The target is a DUF2267 domain-containing protein from Methylocystaceae.

Target sequence: MEEIAASVGNYVGISAPTARLAIGHIFAFLETRDAAIGGELIARVPGGREAVAEALAAPRRGLLGLALGGLGTLVGKNQKDVIELTSRLTSMGLSAAQLQKLAKAVFVLAEQAVGRAELQTITDTIPGFSKFLWPNG

Starting minibinder sequence: SLSDYTSAEKFRIITTALRVLPYFLSDEIFRKVAERILEVLREDGEDEDVIERIRETADEILEAAN

A model of the two together, with the target as the first chain:
Amino acid sequence: MEEIAASVGNYVGISAPTARLAIGHIFAFLETRDAAIGGELIARVPGGREAVAEALAAPRRGLLGLALGGLGTLVGKNQKDVIELTSRLTSMGLSAAQLQKLAKAVFVLAEQAVGRAELQTITDTIPGFSKFLWPNG
Amino acid sequence: SLSDYTSAEKFRIITTALRVLPYFLSDEIFRKVAERILEVLREDGEDEDVIERIRETADEILEAAN
Repeated sequence: MEEIAASVGNYVGISAPTARLAIGHIFAFLETRDAAIGGELIARVPGGREAVAEALAAPRRGLLGLALGGLGTLVGKNQKDVIELTSRLTSMGLSAAQLQKLAKAVFVLAEQAVGRAELQTITDTIPGFSKFLWPNG
Repeated sequence: SLSDYTSAEKFRIITTALRVLPYFLSDEIFRKVAERILEVLREDGEDEDVIERIRETADEILEAAN
């Protein structure tokens, strides 16, 4: 995980410790969407399970976390997961552009670990995923 | 708690989230999320000028996304 966090952090423009926590949150999100494929991804990335555990152990509560308590019945579980992930990452100080770079870097890592077909099974559950990663096409 | 953030931090974090969320949420759900954020800020006693600026930003983001 150290080399992965350093590489991702350099690409995104964030510190390696910040990148490690952000990757942990994204992996936890992917495992929530598909436990089998997300779990395999985490297992195949060196230190992946530890990164997830660290991210979940001391989550920084974001502003949207407080707002979303009142939205439990107005949005579905799948929308709530995306809002929660966005809240955690923005509260860590990432800009919208940095979030796009991070999502691209994690997409490459995940594709290498589980393959494109398996990864697409998860990303098909996330409407707008491709447009967010590649807004220009 | 919201009191752990300065008004500048709240503005930055909220407007960043509002720029990202339209990729993943329908316009209807996005508007509900934005309205709930503004409601929470008002309940917490945030300055009406800051609340209005965030509202204007959400409206601009929606117009730009369409």

Every gain, loss and tie reported here, like every structure, is computed rather than measured.

## Mutant 1: positions 16 and 32

Mutating the binder's threonine 16 to asparagine in helix 1 and lysine 32 to arginine in helix 2 puts the design ahead in the prediction. Asn16 gives up threonine's contact with target Thr90 but hydrogen-bonds to the backbone of Ala96. Arg32 rests against target Leu74, whereas lysine only grazes Leu71. Neither mutation can be credited alone, and both are carried forward.

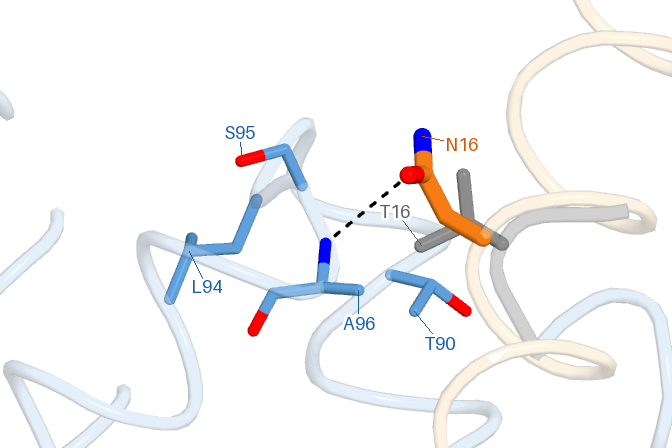
Threonine 16 (gray) to asparagine (orange), with target Thr90, Ser95 and Ala96 (blue). Throughout, dashed lines are the polar contacts of just the one model drawn; the description keeps to bonds found in a majority of the models.

## Mutant 2: position 16

Changing asparagine 16 to valine is predicted to worsen binding relative to the best design so far. Valine touches target Thr90, Ser95 and Ala96, but its side chain cannot form the hydrogen bond to Ala96, suggesting that this site prefers a polar group.

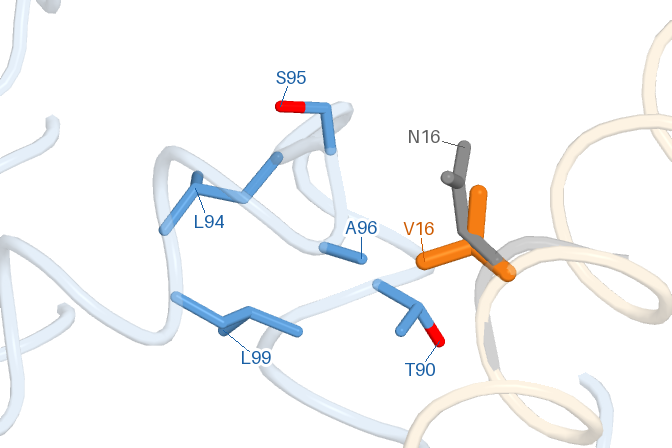
Asparagine 16 to valine, beside target Thr90, Ser95 and Ala96.

## Mutant 3: position 23

Tyrosine 23 to leucine, in helix 1, is inferior by the score. Leucine keeps target Phe132 but trades Lys131 for Gln100, and the binder's Val20 and Phe24 both lose Phe132. The tyrosine ring may help organize this cluster.

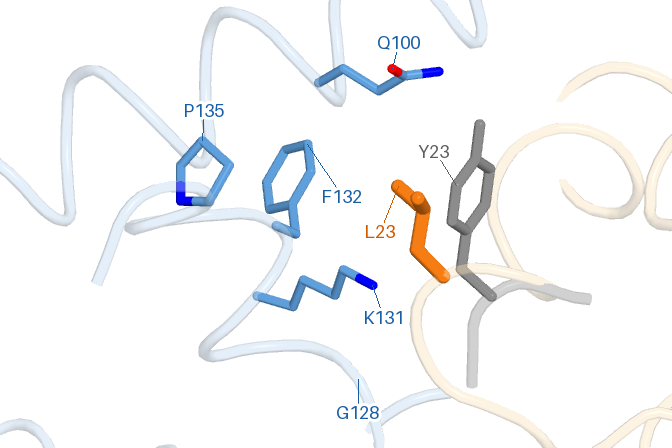
Tyrosine 23 to leucine, with target Gln100, Lys131 and Phe132.

## Mutant 4: positions 23 and 24

Combining tyrosine 23 to leucine with the adjacent phenylalanine 24 to isoleucine leaves the design far behind in the prediction. Leu23 again loses target Lys131, while Ile24 keeps target Val82 and Ile126 but exchanges Gly128 and Phe132 for Phe129. The deficit exceeds that of Leu23 alone, so removing the second ring appears to carry its own cost.

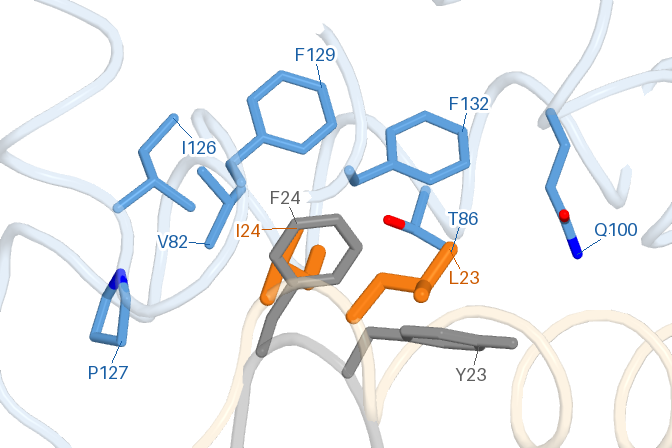
Tyrosine 23 to leucine and phenylalanine 24 to isoleucine, with target Val82, Ile126 and Phe132.

## Mutant 5: position 21

With leucine 21 changed to arginine in helix 1, the design is predicted to bind far worse. Leucine lies against target Ile83 and Thr86, whereas the mutant yields no reliable bound arrangement. A long, charged side chain probably cannot be accommodated on this largely nonpolar patch.

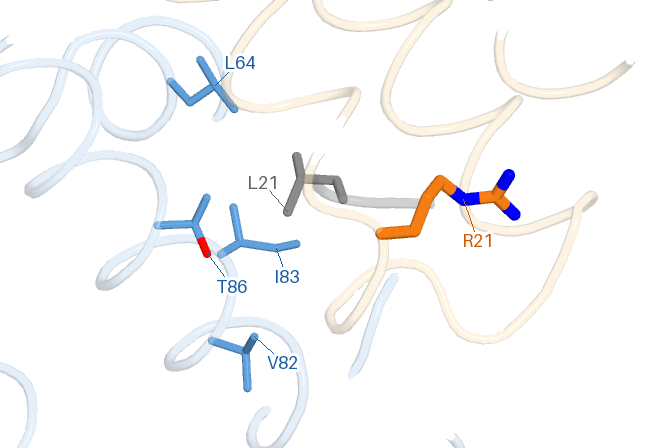
Leucine 21 to arginine, near target Val82, Ile83 and Thr86.

## Mutant 6: position 14

Isoleucine 14 to glutamate, also in helix 1, comes out behind in the prediction. Both side chains touch target Leu63, but a carboxylate is probably a poor partner for leucine. The binder's Asn16 also loses its hydrogen bond to target Ala96.

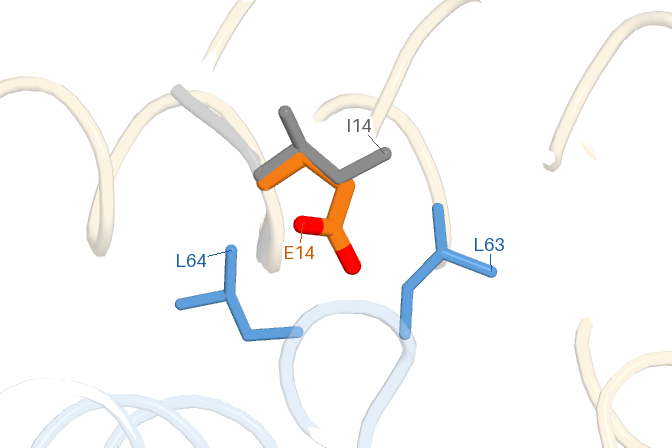
Isoleucine 14 to glutamate, beside target Leu63 and Leu64.

## Mutant 7: position 23

Mutating tyrosine 23 to isoleucine gives a design that is inferior by the score. As with leucine, target Gln100 replaces Lys131 as a partner, and the binder's Val20 and Phe24 lose target Phe132. Hydrophobicity alone seems unable to replace the aromatic side chain.

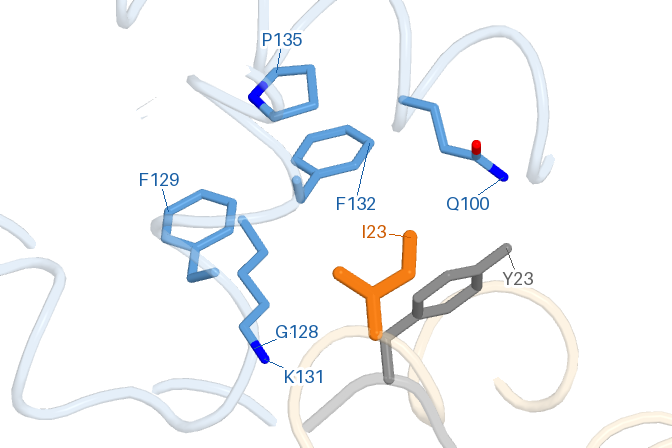
Tyrosine 23 to isoleucine, with target Gln100, Lys131 and Phe132.

## Mutant 8: position 2

Leucine 2 to phenylalanine, in the binder's N-terminal loop, is about level in the prediction and is not kept. Either residue covers target Leu63 and Leu66, so the ring apparently adds little.

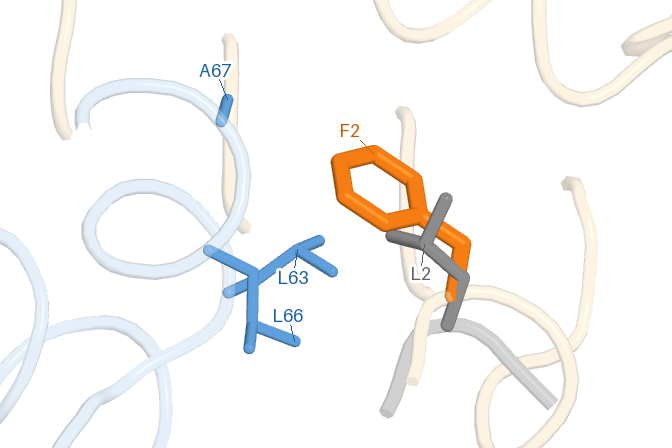
Leucine 2 to phenylalanine, beside target Leu63 and Leu66.

## Mutant 9: positions 20 and 23

Valine 20 to leucine and tyrosine 23 to serine, both in helix 1, are together far inferior by the score. Leu20 retains valine's target partners, Thr86, Ala96, Leu99 and Phe132, while Ser23 keeps target Phe132 but loses Lys131. Losing the ring probably contributes, although crowding at position 20 may too.

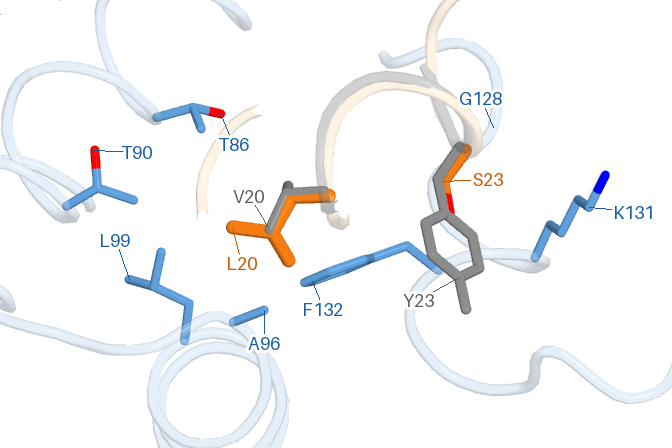
Valine 20 to leucine and tyrosine 23 to serine, with target Thr86, Leu99, Lys131 and Phe132.

## Mutant 10: position 20

Changing valine 20 to threonine leaves predicted binding essentially unchanged. Threonine loses target Ala96 but keeps Thr86, Leu99 and Phe132. The two side chains share a small, branched shape, which may matter more here than strict hydrophobicity. Valine is retained.

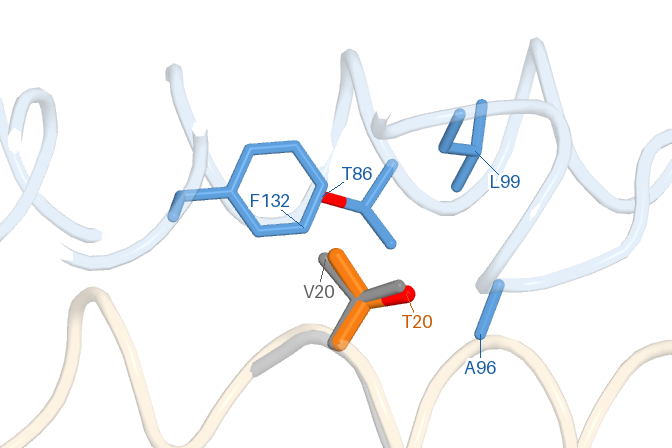
Valine 20 to threonine, among target Thr86, Ala96, Leu99 and Phe132.

## Mutant 11: position 22

Proline 22 to valine, in helix 1, is superior by the score. Neither residue touches the target consistently, but the binder's Ala17, Leu21 and Tyr23 gain contacts with target Thr90, Val82 and Pro135, respectively. Proline lacks the amide hydrogen used in helical hydrogen bonding, so replacing it may let the helix settle more closely onto the target. Val22 joins Asn16 and Arg32 in the best design so far.

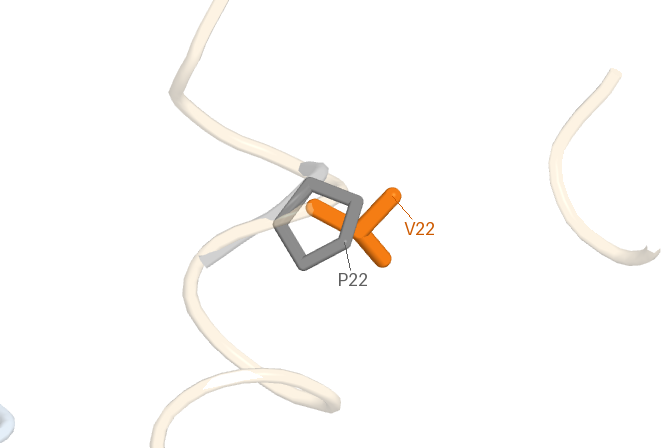
Proline 22 to valine, with no target residue near enough to be shown.

## Mutant 12: positions 20 and 25

A mutant pairing valine 20 to methionine with leucine 25 to asparagine, in the loop between the helices, is predicted to bind far worse. Met20 keeps valine's partners. Asn25 replaces leucine's packing against target Gln79 and Ile83 with a hydrogen bond to Gln79. Lost nonpolar contact, extra bulk at position 20, or both could be responsible.

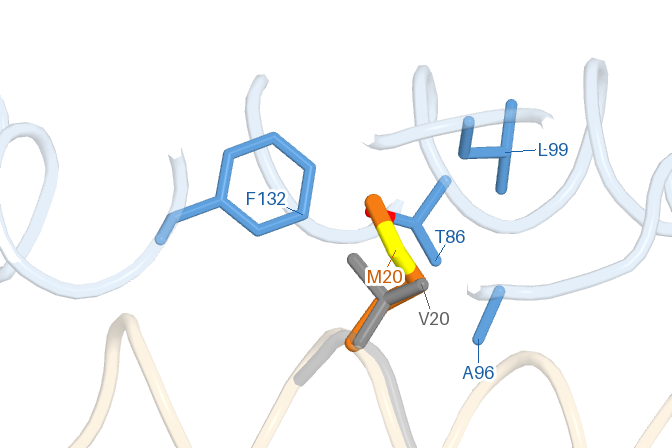
Valine 20 to methionine, among target Thr86, Ala96, Leu99 and Phe132.

## Mutant 13: positions 25 and 29

Leucine 25 to glycine, together with isoleucine 29 to threonine in helix 2, falls behind in the prediction. Gly25 loses target Ile83 and scarcely reaches Gln79, and Thr29 only brushes target Val75, against which isoleucine rests. Both mutations remove nonpolar surface, which plausibly explains the decline.

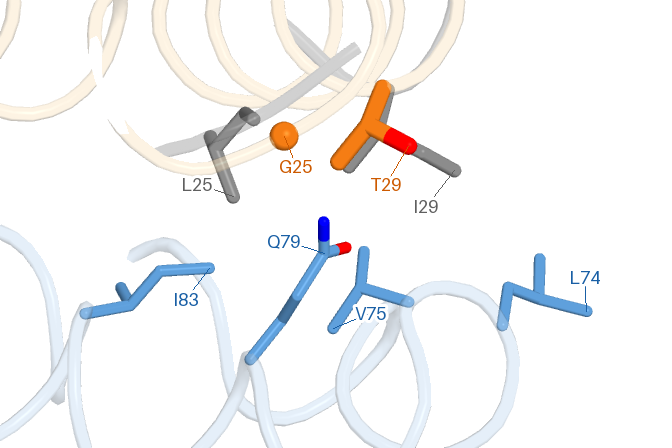
Leucine 25 to glycine and isoleucine 29 to threonine, with target Val75, Gln79 and Ile83.

## Mutant 14: position 16

Asparagine 16 to serine roughly ties with the best design so far by the score and is not adopted. Serine touches target Thr90, giving up the Ser95 contact and the hydrogen bond to Ala96. That bond therefore seems dispensable, and polarity may better explain why serine is tolerated where valine is not.

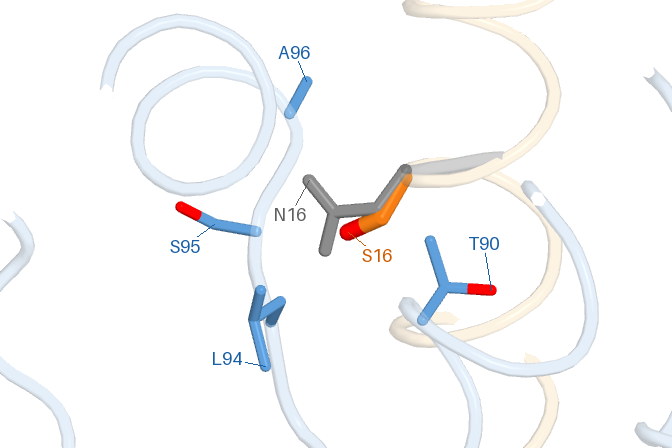
Asparagine 16 to serine, beside target Thr90, Ser95 and Ala96.

## Mutant 15: positions 2 and 17

Mutating leucine 2 to lysine and, in helix 1, alanine 17 to histidine puts the design far behind in the prediction. Lys2 lets go of target Leu63 and Leu66. Where alanine meets target Leu64 and Thr90, histidine reaches Leu64, Leu68, Thr86 and Ser87 and hydrogen-bonds to the backbone of Ile83. These additional contacts may reflect crowding, but their effect cannot be separated from the loss at position 2.

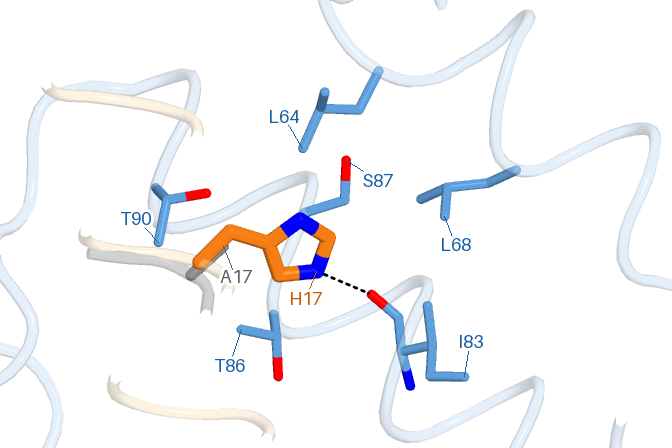
Alanine 17 to histidine, with target Leu64, Leu68, Ile83, Thr86 and Ser87.

## Mutant 16: position 24

Phenylalanine 24 to isoleucine, now on its own, is inferior by the score. The ring spans target Val82, Ile126, Gly128, Phe129 and Phe132, whereas isoleucine reaches only Val82. This pocket appears to need the reach of a large, flat side chain.

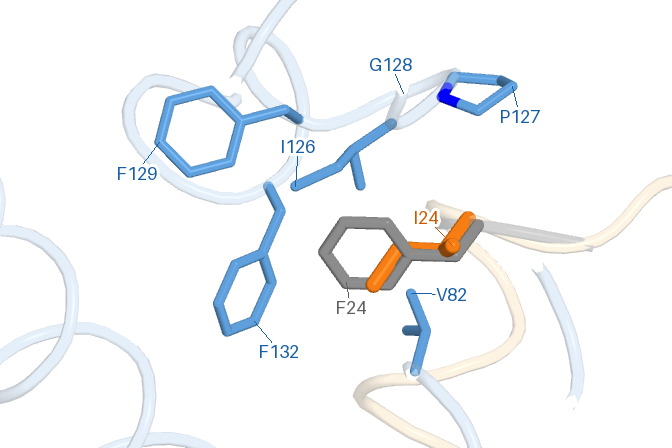
Phenylalanine 24 to isoleucine, with target Val82, Ile126, Phe129 and Phe132.

## Mutant 17: position 24

With phenylalanine 24 changed to aspartate, the design is predicted to bind far worse. Aspartate keeps only target Gly128, hydrogen-bonding to its backbone. The binder shifts, its Glu9 forming a salt bridge with target Arg61 while its Ile14 and Asn16 lose their contacts. Placing a charge in the nonpolar pocket probably compounds the loss of the ring.

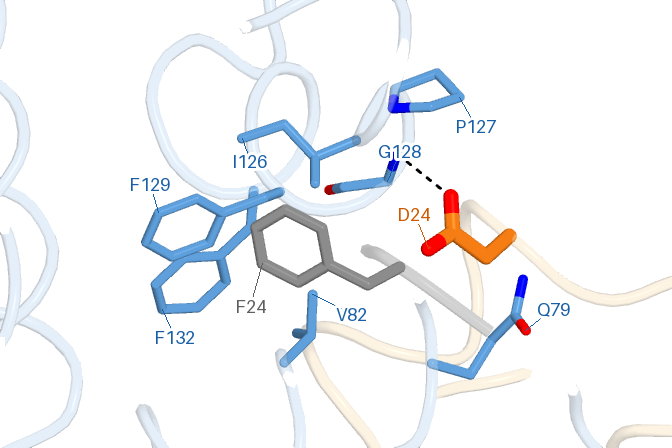
Phenylalanine 24 to aspartate, with target Val82, Gly128 and Phe132.

## Mutant 18: positions 2 and 16

Leucine 2 to tryptophan combined with asparagine 16 to leucine is far inferior by the score. Trp2 still covers target Leu63 and Leu66. Leu16 touches target Thr90, Ser95 and Ala96 without the hydrogen bond, and the binder's Ile13 loses target Thr90 and Ser91. The result fits a polar preference at position 16, though the bulky tryptophan may share the blame.

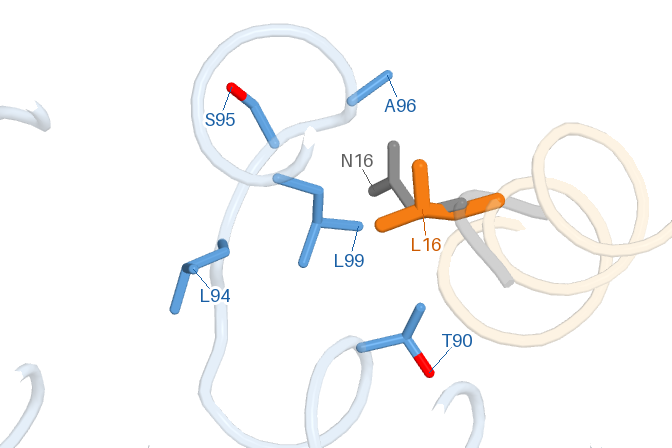
Asparagine 16 to leucine, beside target Thr90, Ser95 and Ala96.

## Mutant 19: positions 14 and 23

Isoleucine 14 to phenylalanine with tyrosine 23 to glutamine comes out far behind in the prediction. Phe14 extends from target Leu63 to Leu64 and Ala67, which the binder's Ala17 and Arg36 respectively lose, perhaps through crowding. Gln23 keeps target Phe132 but loses Lys131 and Pro135. Either mutation could contribute to the decline.

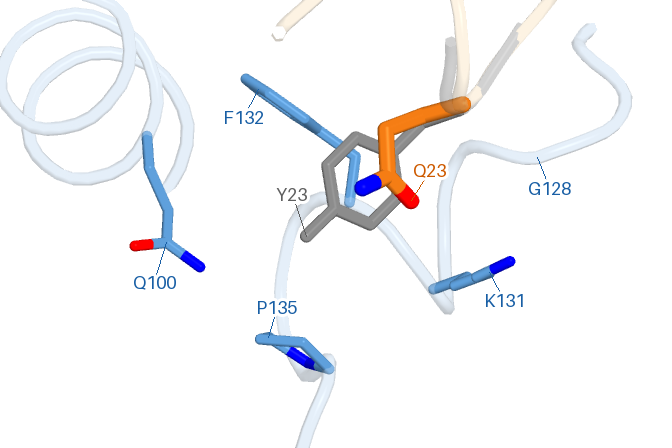
Tyrosine 23 to glutamine, with target Lys131, Phe132 and Pro135.

## The resulting design

The best design overall carries threonine 16 to asparagine, proline 22 to valine and lysine 32 to arginine. It is predicted to bind far better than the starting design, with a confidently modelled interface.

Final sequence: SLSDYTSAEKFRIITNALRVLVYFLSDEIFRRVAERILEVLREDGEDEDVIERIRETADEILEAAN

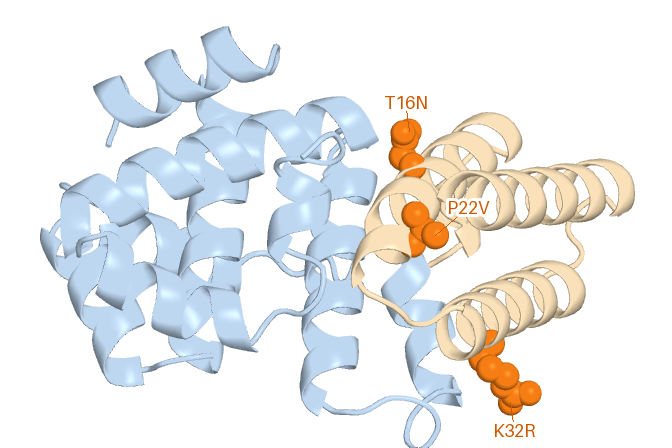
The final complex, with the target pale blue, the binder pale orange and the mutated side chains as orange spheres.

The predictions favor a largely nonpolar interface built on the binder's helix 1. At its heart, aromatic Tyr23 and Phe24 meet target Phe132, and Leu21 covers target Val82, Ile83 and Thr86. Hydrophobic residues at binder positions 2 and 14 suit the patch around target Leu63. Binder position 16 does best with a compact polar residue such as asparagine or serine, position 20 accepts valine or threonine, and position 22 favors valine over proline despite making no steady contact. Support for a small Ala17, nonpolar Leu25 and Ile29, and Arg32 is less direct, since it comes only from paired mutations.

The predictions argue against charge at positions 14, 21 and 24, against losing either aromatic ring, and against aliphatic side chains at position 16. More tentatively, they also disfavor extra bulk at positions 17 and 20, even where it preserves or adds contacts.